# Editing an antibody Fv against Q0ATU2

The starting design is an antibody Fv, a pair of heavy-chain and light-chain variable domains, with no reliably modelled position on its target, the protein with UniProt accession Q0ATU2. Every structure and outcome here is computed, and none has been confirmed by experiment.

Target sequence: MLDKKARIRTSREYRNVFEKGKRLSGRFLIIYYVENALDNNRFGFITNKKIGMAVIRNRIKRQLRAIVREYQGQVKNKHDIVLVARAGIGKSSFEGMEKDYIAIMKKAGLFARNANKID

Starting design: VH: QVQLVQSGAEVKKPGSSVKVSCKASGYTFTSYYMHWVRQAPGQGLEWIGYINPSTGYTRYNQKFKDKATITADESTNTAYMELSSLRSEDTAVYYCARGDEWYSDFDYWGQGTLVTVSS VL: DIQMTQSPSTLSASVGDRVTITCSASSSIYYMHWYQQKPGKAPKLLIYDASSLESGVPARFSGSGSGTEFTLTISSLQPDDFATYYCQQYNSYPLTFGQGTKVEVK

Predicted structure:
């Protein structure tokens, strides 16, 4: 799982990303991202009631955390990144979410050029 | 029951300014962003920008950055948009619209305010 | 900026017709919104995220598409459906609308 310091935790931290960050929409995900003043990345995860019941939302969050953990070594440092699950994500597979994450992160320019895949 | 009521039509001379109001009711004002959209006569819709009423943070379409100033008053549940240095091409209907933070779908709109700029 | 281009600009149709409106994005996106606007009135959200009907919208409206091409369909046009329709993207800022498609009585 993600390290404690790699998590966005407070409402203020989430709000800063949403208000000052850039936004890109993918097939299953929306990302908001902004440069931070730390020496590390932080990730946040949002699922809302439009996605489904709590069991489904918790499954989606767990899958997204696993995807982020797999690729975290490829992400440029000093960014706060919030992943927002879209309403239709319940129809996706893990592999579909993973592909969408990779595509969005590449489009955002958030992958480091020489980073190797972790795991 | 959600309602957005805008101020009345305005006739202005070139070089003057105008401030349009949008009073919200039927929901928690600070839980949604307030967007402004314009429509010139016989034309389509153009996004101007938004305000987060809970923080006062604004975002503008670059086209309107030097033209529009968006504010909100939480105590009166009212958003405002001021247009400066009015020119004839600023003649349009100006709408406020409530937007979901995540999807930017405008589910409720004000009735529109016609601003006419003529000599 | 992502440009949204609608076609046709104007469409003449009769009650009972199947009406199809398209919206093309200048770069690949997955989802967008559709709005209906009648003369002198504010736009009304019809379809969000390409294919989801907003509450209270009749089932004769449907949306589909992905990538660069999106379609709004009215399966059997009713008198209440003569209006101008707009698509809207939310992939990135600034938010942009298509130029509109006017559906008018034949």

Each step edits the best design so far, called the reference, and is compared with it. Residues are numbered sequentially along each chain, without an antibody numbering scheme.

## Step 1: Tyrosine in CDR-H3

Heavy-chain Asp105Tyr exchanges a small acid for a large aromatic side chain. With the pose unsettled, the aspartate has no identifiable partner.

The edit is predicted to leave the binder just as weak at binding the target as the reference. The pose stays uncertain, so this tyrosine alone seems unable to anchor it, and the edit is dropped.

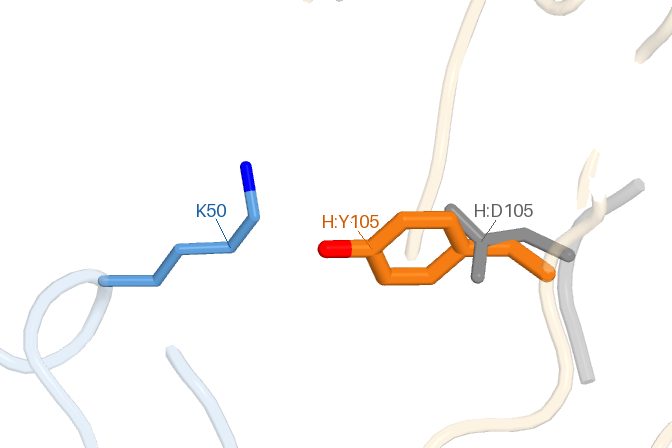
Heavy-chain Asp105Tyr with target Lys50, showing the old side chain in gray, the new one in orange and the target residue in blue. Only one of the repeated predictions is pictured each time, with dashes for its possible hydrogen bonds; the text counts only contacts that most of the models share.

## Step 2: Two positions in CDR-H3

Heavy-chain Asp105Tyr is now paired with heavy-chain Gly99Thr, which puts a branched side chain at the base of the loop. Neither original residue has contacts that can be trusted.

Upon these edits, the complex is expected to form as poorly as before. No definite pose emerges, and the starting design remains the reference.

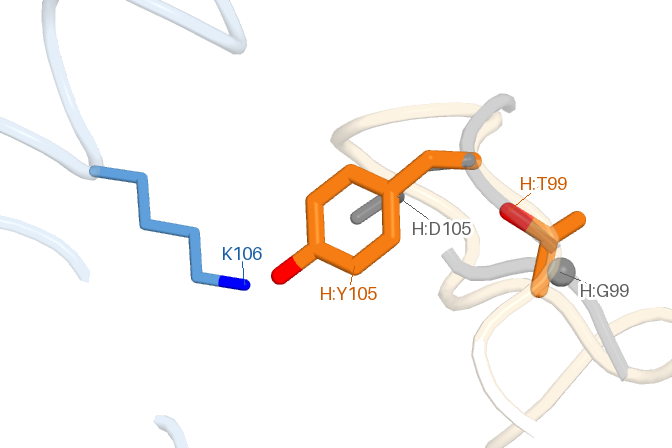
Heavy-chain Asp105Tyr and Gly99Thr with target Lys106, the old binder overlaid on the new pose.

## Step 3: Neighbouring serines in CDR-L2

Light-chain Ser51Asp and Ser52Tyr put a negative charge and an aromatic ring in place of two serines whose partners are unknown.

With both in place, the binder's predicted hold on the target is equally poor. Its placement is still too uncertain to interpret, and neither edit is kept.

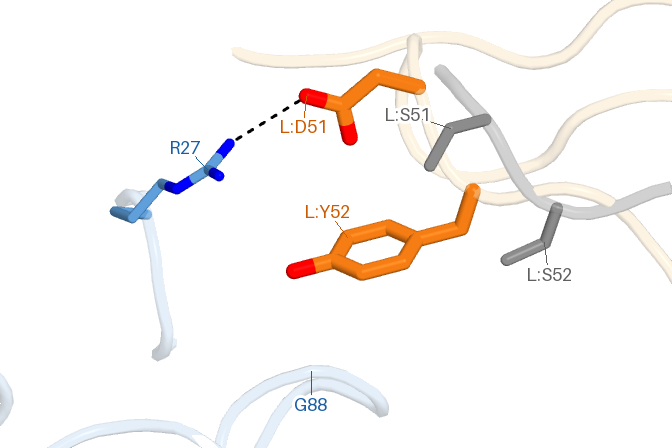
Light-chain Ser52Tyr and Ser51Asp with target Arg27 and Gly88.

## Step 4: CDR-H3 and CDR-L1

Heavy-chain Ser104Pro and Asp105Glu restrict the CDR-H3 backbone and lengthen an acidic side chain, while light-chain Tyr30Ser removes a ring from CDR-L1. None of the old residues can be placed against the target.

By prediction, these edits render the binder neither more nor less potent. It still lacks a settled pose, and the reference stands.

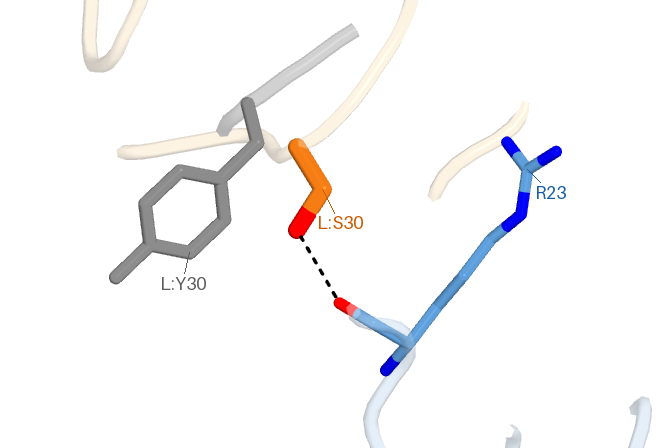
Light-chain Tyr30Ser with target Arg23, the old binder overlaid on the new pose.

## Step 5: CDR-H1 and CDR-H3

Heavy-chain Tyr32Asn in CDR-H1 accompanies heavy-chain Ser104Gly and Asp105Tyr in CDR-H3. Again, the old residues have no assignable contacts.

Upon these edits, the complex is predicted to form far more readily, and this design becomes the reference. In the pose that emerges, heavy-chain Tyr105 hydrogen-bonds to target Asn48 and lies against target Lys50. Heavy-chain Asn32 only grazes target Arg15, and heavy-chain Gly104 has no consistent partner.

A tyrosine suits this patch because it offers a hydroxyl to an amide and a ring to lysine's long carbon chain. Yet it does not help in steps 1 and 2. Glycine may let the loop bend into place, or the smaller asparagine may relieve crowding, so the credit belongs to the combination.

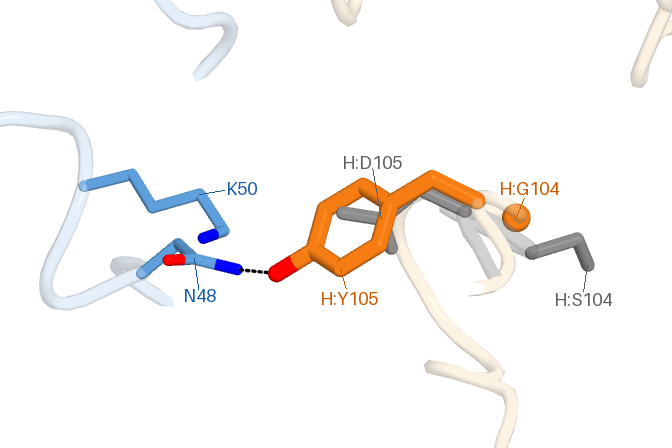
Heavy-chain Asp105Tyr and Ser104Gly with target Asn48 and Lys50, the old binder overlaid on the new pose.

## Step 6: A longer amide in CDR-H1

Heavy-chain Asn32Gln adds a methylene group to the side chain that brushes target Arg15.

With glutamine in place, the binder is expected to bind the target worse, so asparagine stays. Glutamine makes the same marginal contact. Elsewhere, heavy-chain Tyr103 loses a hydrogen bond to the backbone of target Asn48, while the light chain gains packing on target Gly26, Arg86 and Ala87. The shorter amide is preferred, but these contacts do not clearly explain why.

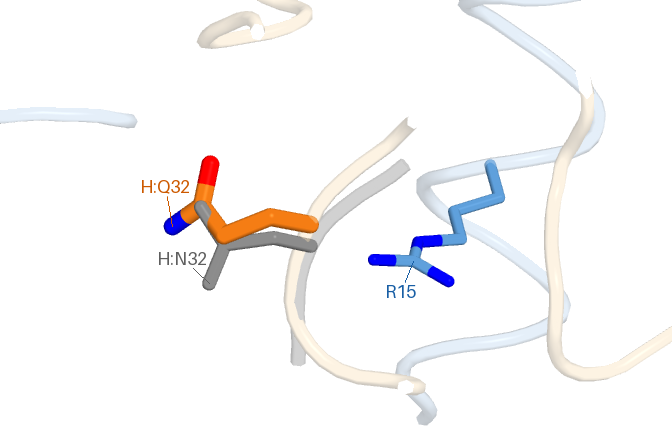
Heavy-chain Asn32Gln with target Arg15.

## Step 7: Exchanging tyrosines in three loops

Heavy-chain Tyr108Val changes a CDR-H3 residue with no lasting target contact. Light-chain Tyr30Ser replaces a residue that rests on target Ser25 and bonds through its backbone to target Arg86. Light-chain Ser52Tyr enlarges one that scarcely reaches target Ala87.

Together, the edits are predicted to render the binder far more potent, and all three enter the reference. Light-chain Ser30 hydrogen-bonds to target Ser25 and keeps the backbone bond. Light-chain Tyr52 covers target Ala87 and Gly88 and bonds to the latter's backbone, while light-chain Tyr48 also settles against that alanine.

Small loop residues leave room for a ring to lie close, which may contribute, although no edit is isolated. The gain comes despite lost bonds from heavy-chain Tyr103 and light-chain Asp49 to the target backbone at Asn48 and Ala87, respectively.

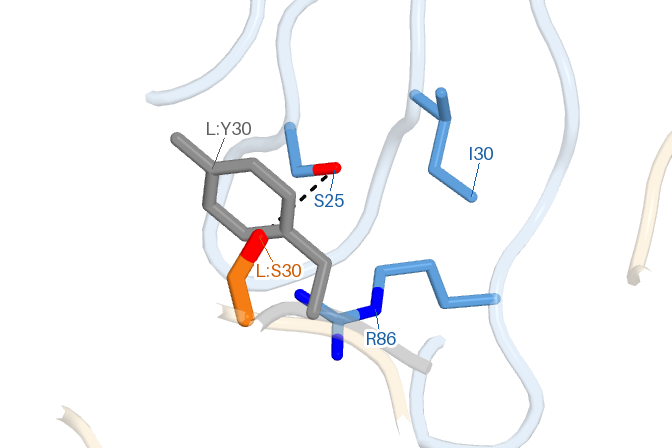
Light-chain Tyr30Ser with target Ser25, Ile30 and Arg86.

## Step 8: Three loops and the framework

Heavy-chain Asn52Leu replaces a CDR-H2 amide that hydrogen-bonds to target Arg15 and Glu19. Light-chain Ser30Asp alters the partner of target Ser25 and Arg86, and light-chain Tyr48Leu replaces a framework ring lying against target Lys50 and Ala87. Light-chain Ser92Gln lengthens a CDR-L3 residue that skims target Arg23.

Upon these edits, the modelled complex forms less readily, and the reference is unchanged. Heavy-chain Leu52 merely leans on target Arg15, which also loses contacts with CDR-H1. In the light chain, Asp30 keeps its backbone bond but only packs against target Ser25, Leu48 no longer reaches target Ala87, and Gln92 has no regular partner.

CDR-H3 gains contacts, evidently too little to compensate. Leucine's side chain cannot hydrogen-bond, so a weakened polar network around target Arg15 is one plausible cause among several.

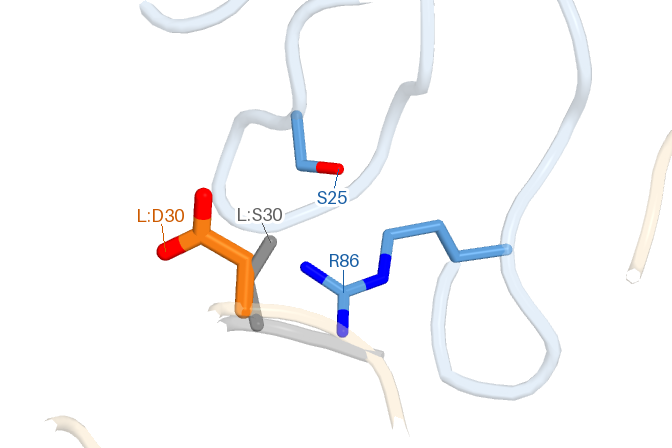
Light-chain Ser30Asp with target Ser25 and Arg86.

## Step 9: All three heavy-chain CDRs and CDR-L3

The edits are heavy-chain Ser31Asp, Asn52Trp, Glu101Ile and Trp102Phe, plus light-chain Ser92Trp at the fringe near target Arg23. In the reference, heavy-chain Ser31, Asn52 and Glu101 hold target Arg15 by a backbone hydrogen bond, a side-chain hydrogen bond and a salt bridge, respectively. Heavy-chain Trp102 nestles among target Tyr14, Phe18, Tyr32, Ile46, Val82 and Val84.

With this set in place, predicted binding is far worse, and the edits are discarded. No dependable pose remains. Removing the salt bridge while shrinking a hydrophobic anchor could be responsible, but the five effects cannot be separated.

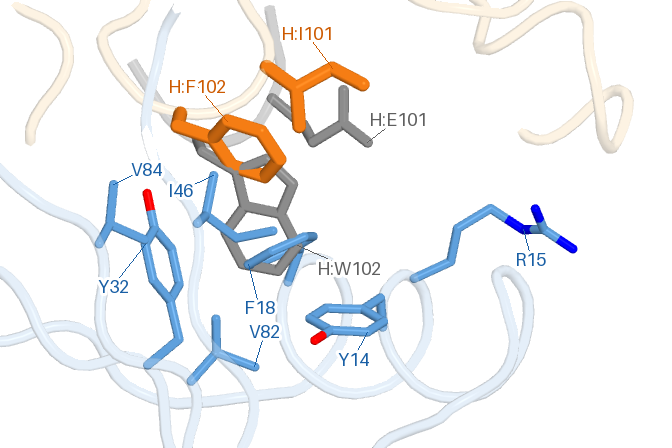
Heavy-chain Trp102Phe and Glu101Ile with target Tyr14, Arg15, Phe18, Tyr32, Ile46, Val82 and Val84.

## Step 10: The base of CDR-H3 and CDR-L3

Heavy-chain Gly99Thr and Phe106Met change residues without persistent target contacts. Light-chain Asn91Asp adds a charge to a CDR-L3 position whose backbone bonds to target Arg23.

These edits are expected to leave the binder about equally potent, and they are not adopted here. Light-chain Asp91 keeps the bond, which needs no particular side chain. Packing is gained on target Arg15 and Phe18 and lost on target Arg86, changes that may roughly cancel.

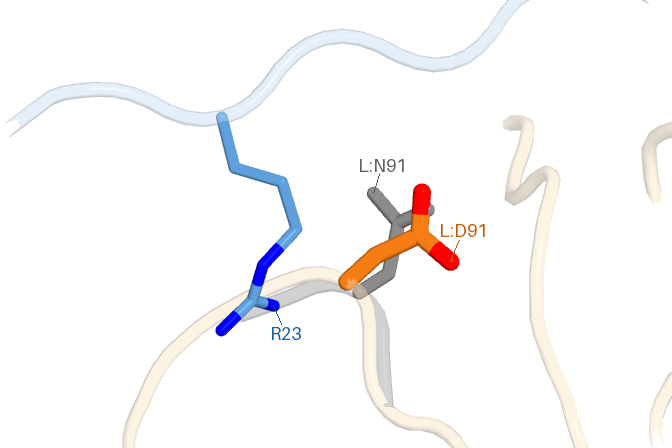
Light-chain Asn91Asp with target Arg23.

## Step 11: Adding position 30 of each chain

Heavy-chain Gly99Thr and Phe106Met and light-chain Asn91Asp return, joined by heavy-chain Thr30Asp in CDR-H1 and light-chain Ser30Gly in CDR-L1. The old threonine bonds through its backbone to target Arg15, while the serine bonds to target Ser25 and, by its backbone, to target Arg86.

Upon these edits, the complex is predicted to form slightly more readily, and all five join the reference. Both position 30 residues retain their backbone bonds. Light-chain Gly30 gives up target Ser25, which light-chain Asp91 now hydrogen-bonds to instead of target Arg23.

Given step 10, the small gain presumably involves one or both added edits. Glycine may, for example, make room for light-chain Asp91 to change partners.

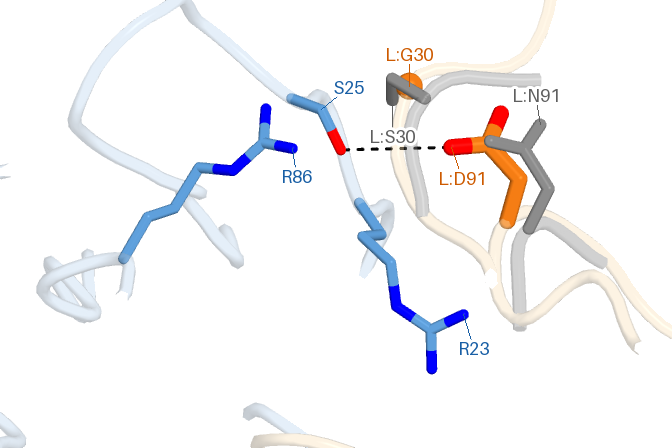
Light-chain Ser30Gly and Asn91Asp with target Arg23, Ser25 and Arg86.

## Step 12: Charges around target Arg15

Heavy-chain Asp30Thr, Ser54Glu and Glu101Thr redistribute negative charge. The aspartate's backbone bonds to target Arg15, the CDR-H2 serine just reaches it, and the glutamate forms a salt bridge with it while resting on target Phe18.

With these edits in place, computed binding is about the same, so the reference stays. Heavy-chain Thr101 still meets target Phe18, and heavy-chain Glu54 takes over the salt bridge, amid other contact shifts. This suggests that the arginine can accept its countercharge from either loop.

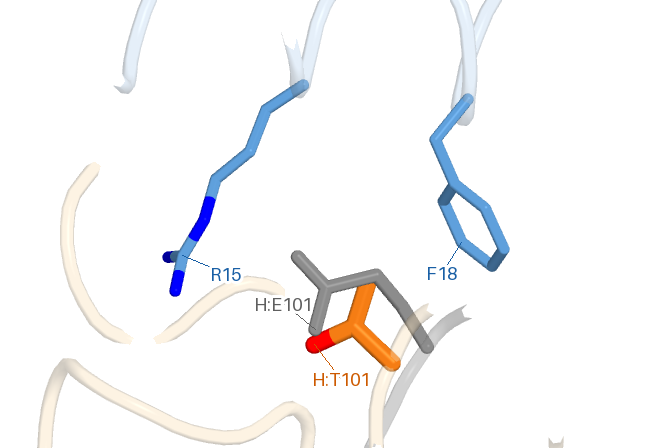
Heavy-chain Glu101Thr with target Arg15 and Phe18.

## Step 13: Branched side chains in CDR-H1 and CDR-H3

Heavy-chain Asp30Thr, at the backbone contact with target Arg15, is paired with heavy-chain Tyr103Ile. The tyrosine lies across target Ile46, Asn48, Val84 and Ala85 and hydrogen-bonds to that alanine's backbone.

The pair is predicted to render the binder far less potent and is not kept. Heavy-chain Ile103 reaches only target Asn48, heavy-chain Thr30 hardly meets target Arg15, and heavy-chain Tyr50 leaves target Phe18.

Because threonine at heavy-chain position 30 is tolerated in earlier designs, suspicion falls mainly on the isoleucine, which lacks tyrosine's reach, flat face and hydroxyl.

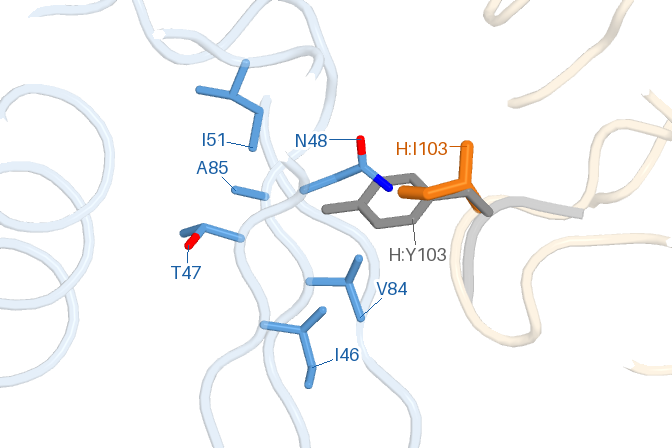
Heavy-chain Tyr103Ile with target Ile46, Thr47, Asn48, Ile51, Val84 and Ala85.

## Step 14: Aromatic residues in CDR-H3 and CDR-L3

Heavy-chain Trp102Tyr changes the ring seated in the hydrophobic patch around target Phe18 and Val84. Light-chain Tyr93Leu replaces a residue in glancing contact with that phenylalanine.

Upon these edits, the complex is expected to form far less readily, and the reference holds. Heavy-chain Tyr102 keeps the backbone bond to target Tyr32 and much of the packing, but misses target Tyr14 and Val82. Light-chain Leu93 makes no stable contact. CDR-H1 loses contacts with target Arg15, although CDR-H2 gains some nearby.

The smaller ring probably fills the patch less completely. Step 9 fits that reading, but neither step changes the tryptophan alone.

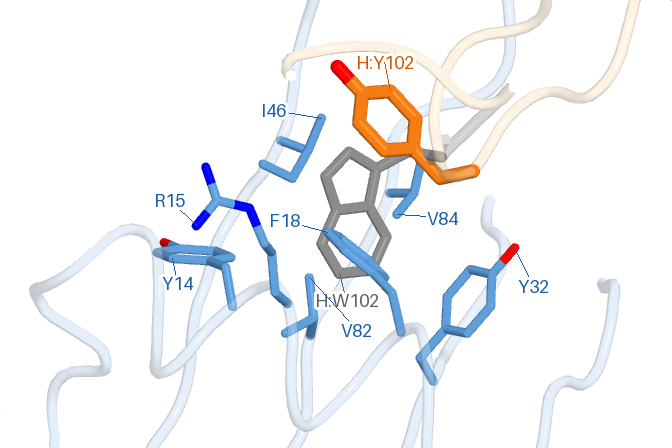
Heavy-chain Trp102Tyr with target Tyr14, Arg15, Phe18, Tyr32, Ile46, Val82 and Val84.

## What this target wants from a binder

The best design comes from step 11, with a confidently modelled interface and far better predicted binding than the start. It carries heavy-chain Thr30Asp, Tyr32Asn, Gly99Thr, Ser104Gly, Asp105Tyr, Phe106Met and Tyr108Val, and light-chain Tyr30Gly, Ser52Tyr and Asn91Asp.

Final design: VH: QVQLVQSGAEVKKPGSSVKVSCKASGYTFDSNYMHWVRQAPGQGLEWIGYINPSTGYTRYNQKFKDKATITADESTNTAYMELSSLRSEDTAVYYCARTDEWYGYMDVWGQGTLVTVSS VL: DIQMTQSPSTLSASVGDRVTITCSASSSIGYMHWYQQKPGKAPKLLIYDASYLESGVPARFSGSGSGTEFTLTISSLQPDDFATYYCQQYDSYPLTFGQGTKVEVK

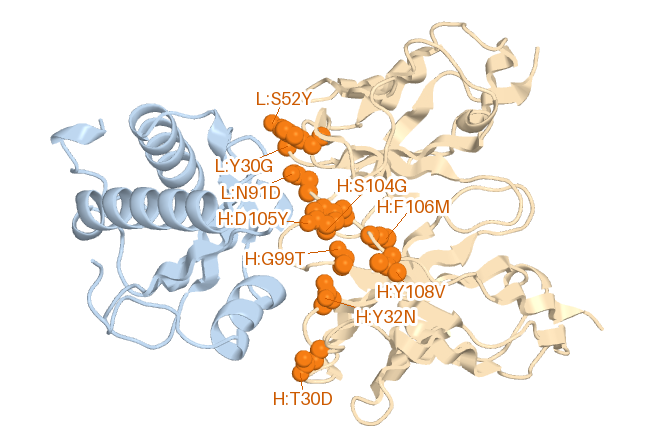
The whole final complex, with the target in pale blue, the binder in pale orange and side chains that differ from the start as orange spheres.

The predictions favor large aromatics in CDR-H3: heavy-chain Trp102 in the hydrophobic patch, Tyr103 reaching the backbone of target Ala85, and Tyr105 against target Asn48 and Lys50. That last tyrosine helps in company with heavy-chain Asn32 and Gly104.

Around target Arg15 and Glu19, they favor polar partners: heavy-chain Asn52 for both and, for the arginine, the CDR-H1 backbone and a glutamate at heavy-chain position 101 or possibly 54. On the light chain, they favor a small, uncharged residue at position 30, a hydrogen-bond partner for target Ser25, and tyrosines at 48 and 52 against target Ala87. Light-chain Asp49 and Glu54 form salt bridges with target Arg86 and Lys50, respectively, though neither is tested by an edit.

The predictions disfavor lengthening heavy-chain Asn32 to glutamine. On the evidence of combined edits, they also argue against shrinking heavy-chain Trp102 and against aliphatic replacements for heavy-chain Tyr103, heavy-chain Asn52 or light-chain Tyr48.